# Mutating a helical minibinder against an acetyltransferase

A lysine on a loop of the target, a ribosomal protein N-acetylase, meets both helices of a 73-residue minibinder. Around it lie nonpolar side chains, several acidic residues and the start of the target's chain.

Target sequence: MKIHIVTDRLLMRDMMDEDAQGMFAMDSDAEVHKFLGNKPIATLQEAQKIIASIKQQYIDNGIGRWAVVEKESGDFIGWSGFRLITDVVNERTQYYDLGYRFLKKYWGKGYASETAFASLNHGFKELDFKEIVGIADVAHTASNTILKKVGLIKRNEFIYDGTLHNFYSLSKEEWRENLNK

Starting binder sequence: DEDDEGLTPEERRKRRERRMFRQGFNPLMKEILEYAWDELGITFEEAKELARALYRIYKALKKELDAELEAEG

That lysine is Lys71. The binder's first helix runs past it and along target Met1, Ile3, Val6 and Leu11, while the second covers the target loop from Lys71 to Asp75 and reaches Met16 and Glu18. All structures and outcomes here are computed, not measured.

Each candidate is made from and compared with the reference, the best design so far, which is initially the starting binder. Mutated residues always belong to the binder.

1. Asp1 to Ser, Lys30 to Gln and Trp37 to Tyr give a candidate that scores below the reference. On the first helix, Gln30 keeps the packing and backbone hydrogen bond with target Ile3, and Tyr37 still rests on target Met1 and Met16. Position 1 has no lasting partner. Target Met1 trades its contact with binder Ala47 for a hydrogen bond to Asp38, but these contacts do not explain the drop.

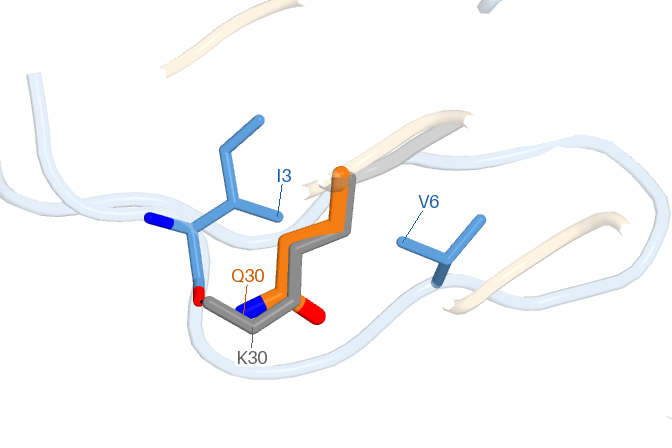
Lys30 to Gln beside Ile3 and Val6, with the old side chain gray, the new one orange and target residues blue. These views use one predicted model apiece and draw its polar contacts as dashes; the description keeps to bonds found in a majority of the models.

2. With Asn26 to Val, Glu34 to Arg and Lys48 to Met, the candidate scores far below the reference. No reliable complex is predicted, so only the old contacts offer clues. Valine cannot reproduce the side-chain hydrogen bond to target Lys71, methionine cannot form the salt bridge to target Asp75, and arginine reverses the charge beside the backbone of target Ile3. Any of these could matter.

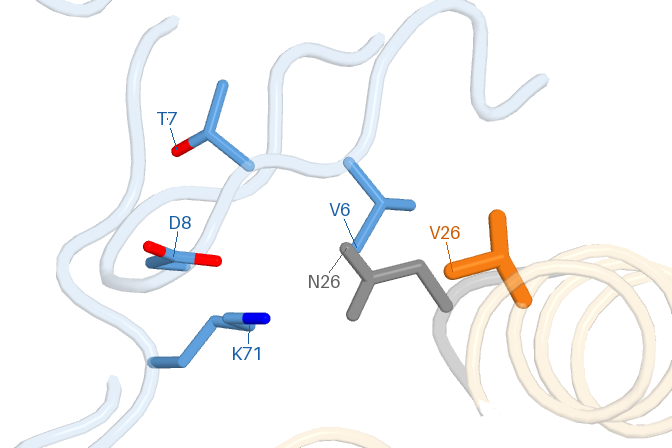
Asn26 to Val near target Val6, Thr7, Asp8 and Lys71.

3. Glu2 to Ala, Trp37 to Tyr and Asp38 to Asn together score above the reference, and all three are carried forward. Tyr37 preserves the packing against target Met1 and Met16. Asn38 hydrogen bonds to the Met1 backbone, where aspartate only grazes that residue, and position 2 stays out of the interface. Elsewhere, target Asp8 exchanges a salt bridge with binder Arg22 for a hydrogen bond with Tyr58, while binder Lys30 loses its bond to Ile3 and Ala47 its packing on Met1. The new bonds may help, but no mutation is isolated.

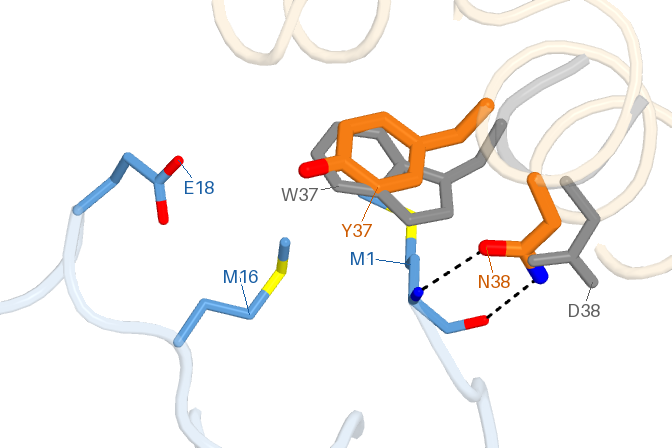
Trp37 to Tyr and Asp38 to Asn with target Met1, Met16 and Glu18.

4. The candidate carrying Tyr37 to Glu, Phe44 to Asp and Tyr55 to Phe scores far below the reference. Its placement on the target is uncertain. Two rings that cover target Met16 become carboxylates, one near target Glu18, so lost packing and charge repulsion are plausible causes. The effect of removing the Tyr55 hydroxyl cannot be separated from these.

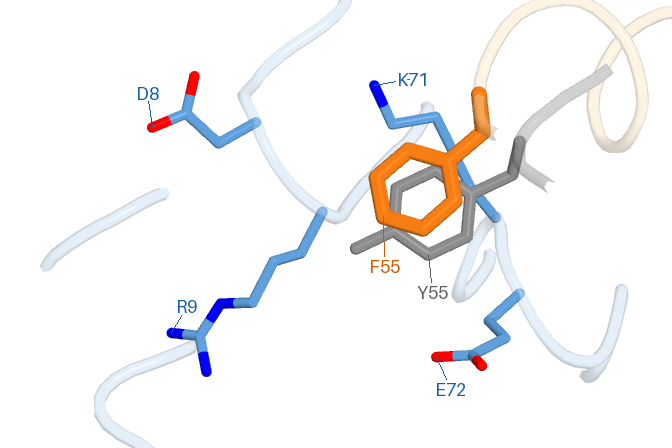
Tyr55 to Phe among target Asp8, Arg9, Lys71 and Glu72.

5. Pairing Lys30 to Gln with Glu72 to Leu yields a candidate that scores far below the reference. Gln30 keeps the packing on target Ile3 and adds a backbone hydrogen bond, while binder position 72 has no stable contact in either form. The contacts leave the result unexplained, although Gln30 now appears in two lower-scoring candidates. An extra hydrogen bond is no guarantee of progress.

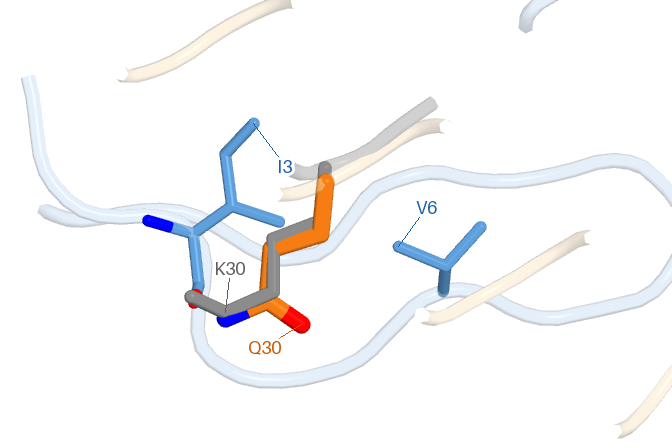
Lys30 to Gln next to target Ile3 and Val6.

6. Glu34 to Met and Tyr55 to Thr score far below the reference. Methionine lies against target Lys2 and Ile3 but gives up glutamate's hydrogen bond to the Ile3 backbone. On the second helix, the shorter threonine reaches target Lys71 but no longer Glu72. Binder Tyr58 also loses its bond to target Asp8. The added packing apparently cannot make up for these losses.

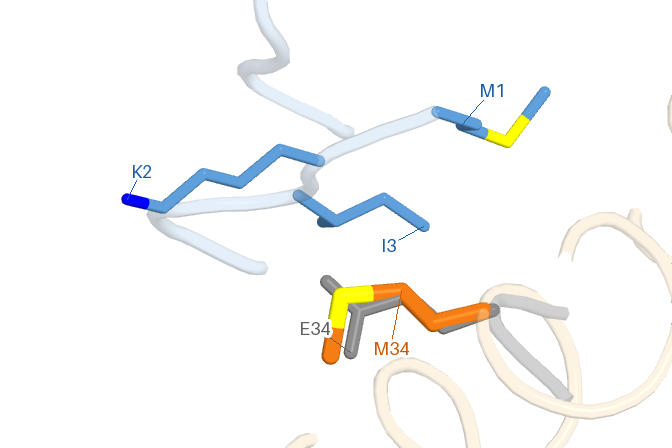
Glu34 to Met alongside target Met1, Lys2 and Ile3.

7. After Phe44 to Tyr and Arg52 to Val, the candidate scores about level with the reference, which stays. Tyr44 retains the ring's packing and adds hydrogen bonds to target Arg13 and Asp19. Val52 touches target Ser73 but lacks arginine's contact with Gly74 and its bond to the Glu72 backbone, and binder Tyr58 again releases target Asp8. Gains and losses may cancel.

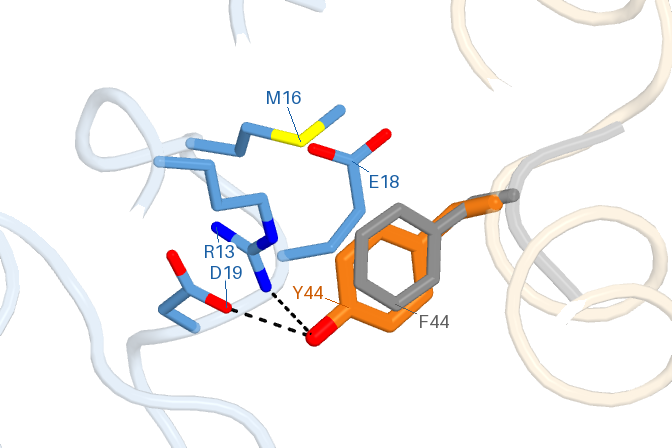
Phe44 to Tyr with target Arg13, Met16, Glu18 and Asp19.

8. Asn26 to Glu combined with Glu34 to Met scores far below the reference. The prediction settles on no dependable arrangement. Both original side chains make hydrogen bonds, to target Lys71 and the Ile3 backbone respectively. Glutamate might seem a natural partner for that lysine, yet the result echoes candidate 2, suggesting that one or both original residues help position the first helix.

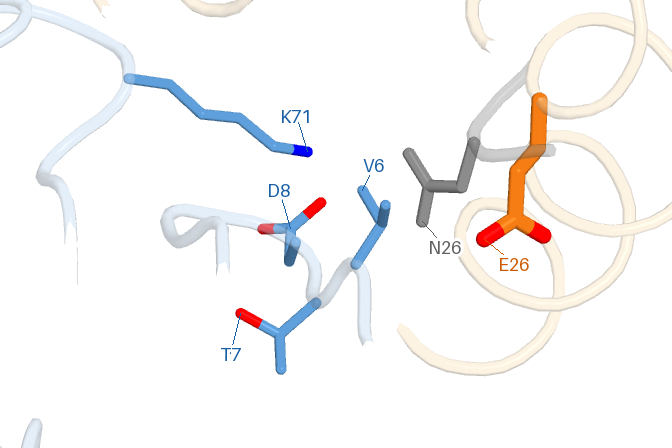
Asn26 to Glu, overlaid on the reference's pose, near target Val6, Thr7, Asp8 and Lys71.

9. Lys48 to Arg and Lys59 to Arg score much the same as the reference and are not kept. The salt bridges to target Asp75 and Glu72 both survive, and Arg48 adds hydrogen bonds to the backbone of target Ser73 and Gly74. Either positive side chain seems adequate beside this acidic loop.

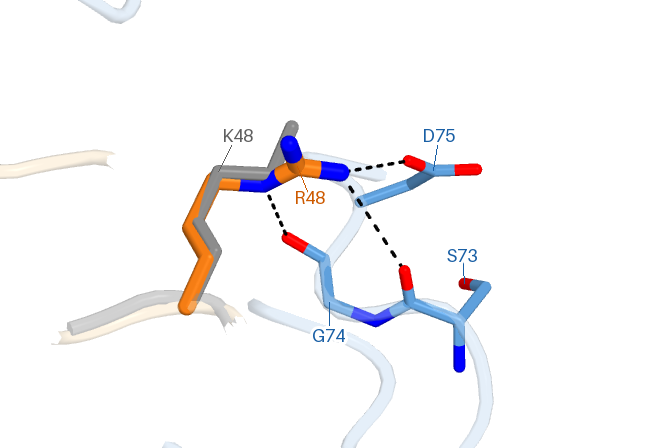
Lys48 to Arg beside target Ser73, Gly74 and Asp75.

10. A candidate with Phe44 to Leu, Lys48 to Leu and Tyr55 to Ala scores far below the reference. Leu44 still meets target Met16 and Glu18, but Leu48 forfeits the salt bridge to target Asp75, and Ala55 falls short of target Glu72. Binder Asn26 and Arg52 also lose their hydrogen bonds to this loop. A looser hold on the whole loop is a likely explanation.

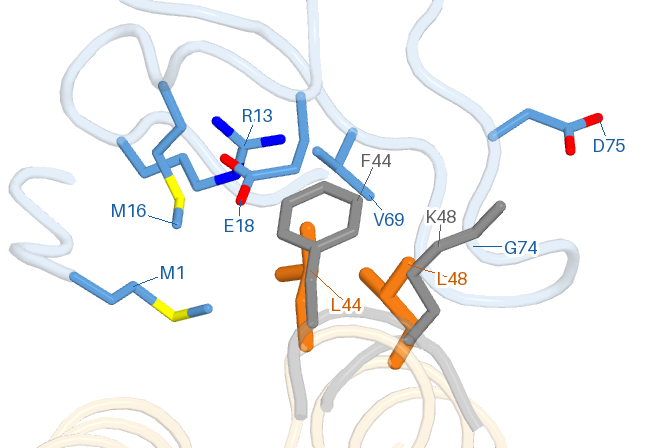
Phe44 to Leu and Lys48 to Leu amid target residues including Met16, Glu18, Gly74 and Asp75.

11. Met29 to Leu with Arg52 to Lys scores roughly even with the reference, so nothing changes hands. Leu29 leaves target Lys71 and only brushes Val6 and Leu11. Lys52 stays against target Ser73 and Gly74 without the bond to the Glu72 backbone. As in candidate 7, that bond appears dispensable.

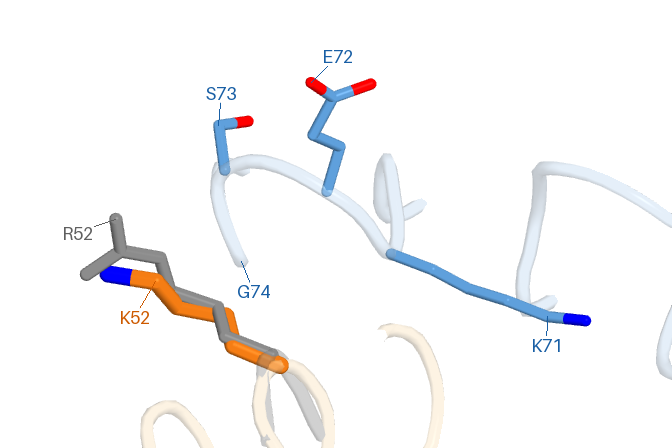
Arg52 to Lys along target Lys71, Glu72, Ser73 and Gly74.

12. Taken together, Lys30 to Val, Asn38 to Ile and Arg52 to Tyr score far below the reference. The binder cannot be placed with confidence. Isoleucine has no side-chain amide to bond with the backbone of target Met1, and both it and valine branch close to the main chain, which helices tend to disfavor. These are possible causes, as is the bulky ring at position 52.

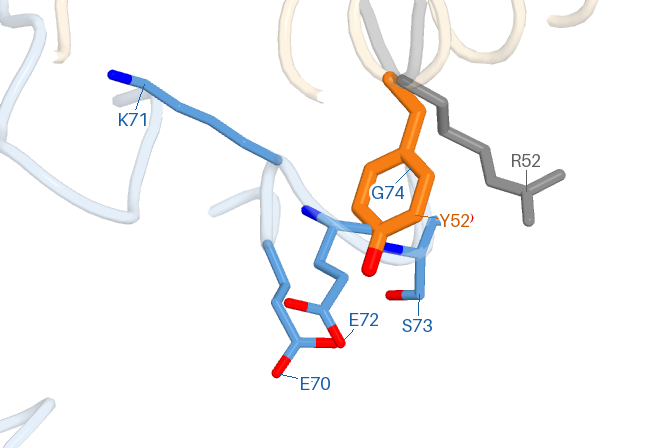
Arg52 to Tyr, overlaid on the reference's pose, by target Glu70 through Gly74.

13. With Leu33 to Ala, Ala47 to Val and Ala51 to His, the candidate scores far below the reference. Leucine covers target Ile3 and Leu11, whereas alanine hardly reaches Ile3. From the second helix, Val47 gains packing on target Met1 and His51 on Leu11. Shrinking position 33 may leave a cavity, and polar histidine may suit this nonpolar patch poorly.

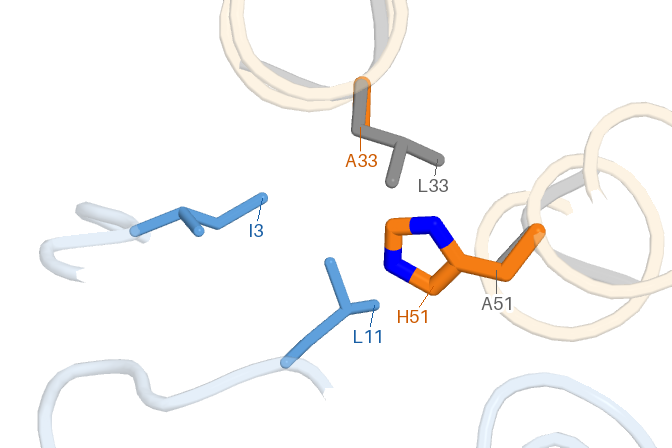
Ala51 to His and Leu33 to Ala with target Ile3 and Leu11.

14. The combination of Lys30 to His, Tyr37 to Thr and Tyr55 to His scores far below the reference. There is no trustworthy model of its contacts. In the reference, Tyr37 covers target Met1 and Met16, and Tyr55 covers target Lys71 and Glu72. Smaller replacements probably cover less, though position 30 may also contribute.

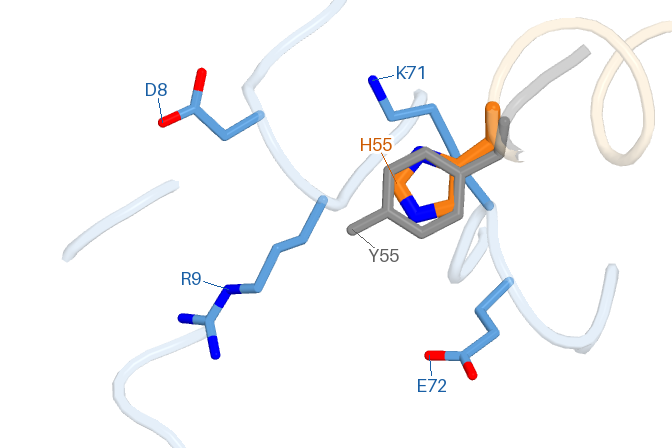
Tyr55 to His near target Asp8, Arg9, Lys71 and Glu72.

15. Pro27 to Ala and Ala51 to Ile score above the reference, and this candidate replaces it. Where alanine scarcely reaches target Leu11 and Lys71, isoleucine packs against both, plausibly filling a gap between the leucine and the lysine's hydrocarbon stem. Position 27 makes no steady contact, but replacing proline may stabilize the first helix by restoring a backbone hydrogen bond donor. Either mutation, or both, could account for the gain.

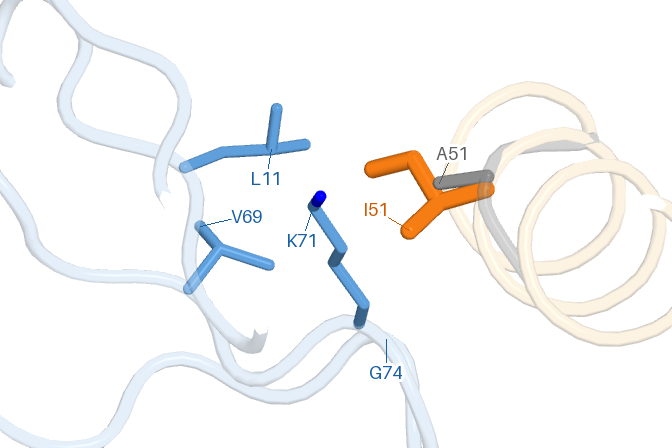
Ala51 to Ile among target Leu11, Val69, Lys71 and Gly74.

16. Lys30 to Trp plus Leu33 to Phe scores far below the reference. Both rings keep contact with target Ile3, with Trp30 adding Val6 and Phe33 adding Met1. However, binder Asn26 loses its hydrogen bond to target Lys71, and binder Met29 comes away from Leu11 and Lys71. The extra bulk may push the first helix out of position.

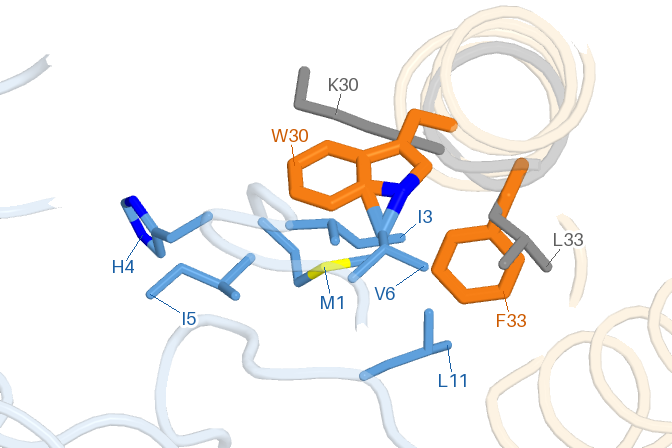
Lys30 to Trp and Leu33 to Phe with target residues including Met1, Ile3, Val6 and Leu11.

17. The candidate bearing Tyr37 to Phe and Ile51 to Lys scores below the reference. Phe37 keeps the packing on target Met1 and Met16. Lys51 still touches target Leu11, but swaps Lys71 for Val69 and brings a positive charge close to target Arg13. Target Asp8 also switches from binder Tyr58 back to Arg22. Repulsion is a reasonable suspect, though the missing hydroxyl is not tested alone.

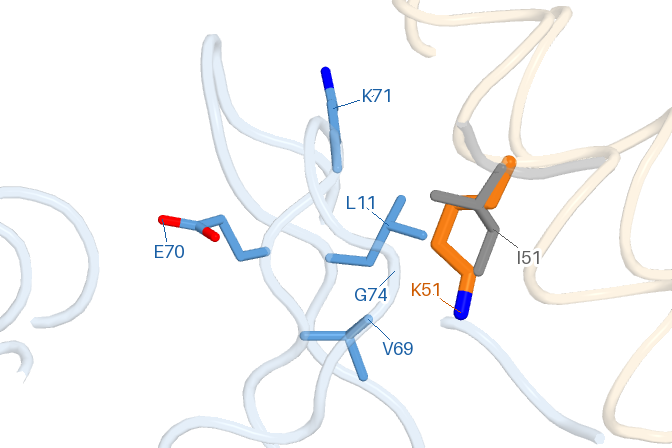
Ile51 to Lys beside target Leu11, Val69, Glu70, Lys71 and Gly74.

The best design is candidate 15, which carries Glu2 to Ala, Pro27 to Ala, Trp37 to Tyr, Asp38 to Asn and Ala51 to Ile. It scores far above the starting binder, and its interface is predicted with confidence.

Final binder sequence: DADDEGLTPEERRKRRERRMFRQGFNALMKEILEYAYNELGITFEEAKELIRALYRIYKALKKELDAELEAEG

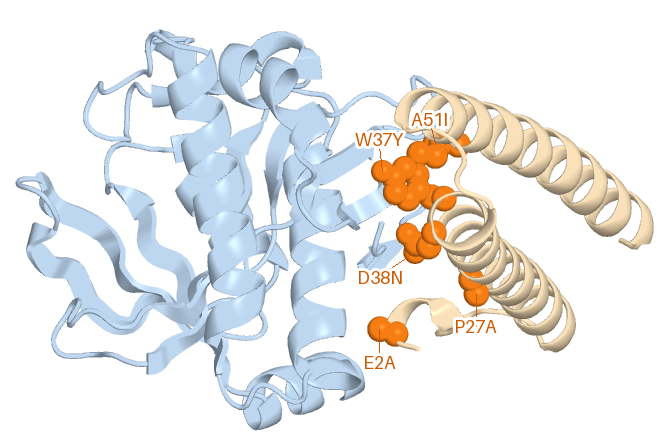
The whole final complex, with the target pale blue, the binder pale orange and side chains that differ from the start as orange spheres.

The predictions favor a closely fitted nonpolar center: binder Leu33 against target Ile3, and binder Met29 and Ile51 against target Leu11 and Lys71. They favor aromatic rings around it, with Tyr37 over target Met1 and Met16, Phe44 or a tyrosine over Met16 and Glu18, and Tyr55 over Lys71 and Glu72.

The preferred polar contacts are hydrogen bonds from binder Asn26 to target Lys71, Glu34 to the Ile3 backbone, Asn38 to the Met1 backbone and Tyr58 to Asp8, along with lysine or arginine at position 48 facing target Asp75. Positions 29 and 52 tolerate some change, whereas every candidate that replaces Lys30 scores lower.

Because mutations always arrive in groups, these assignments remain inferences. With that caution, the predictions argue against shrinking positions 33, 37 and 55, crowding the first helix with large rings, replacing the hydrogen-bonding residues at 26 and 34, and placing a positive charge at position 51 near target Arg13.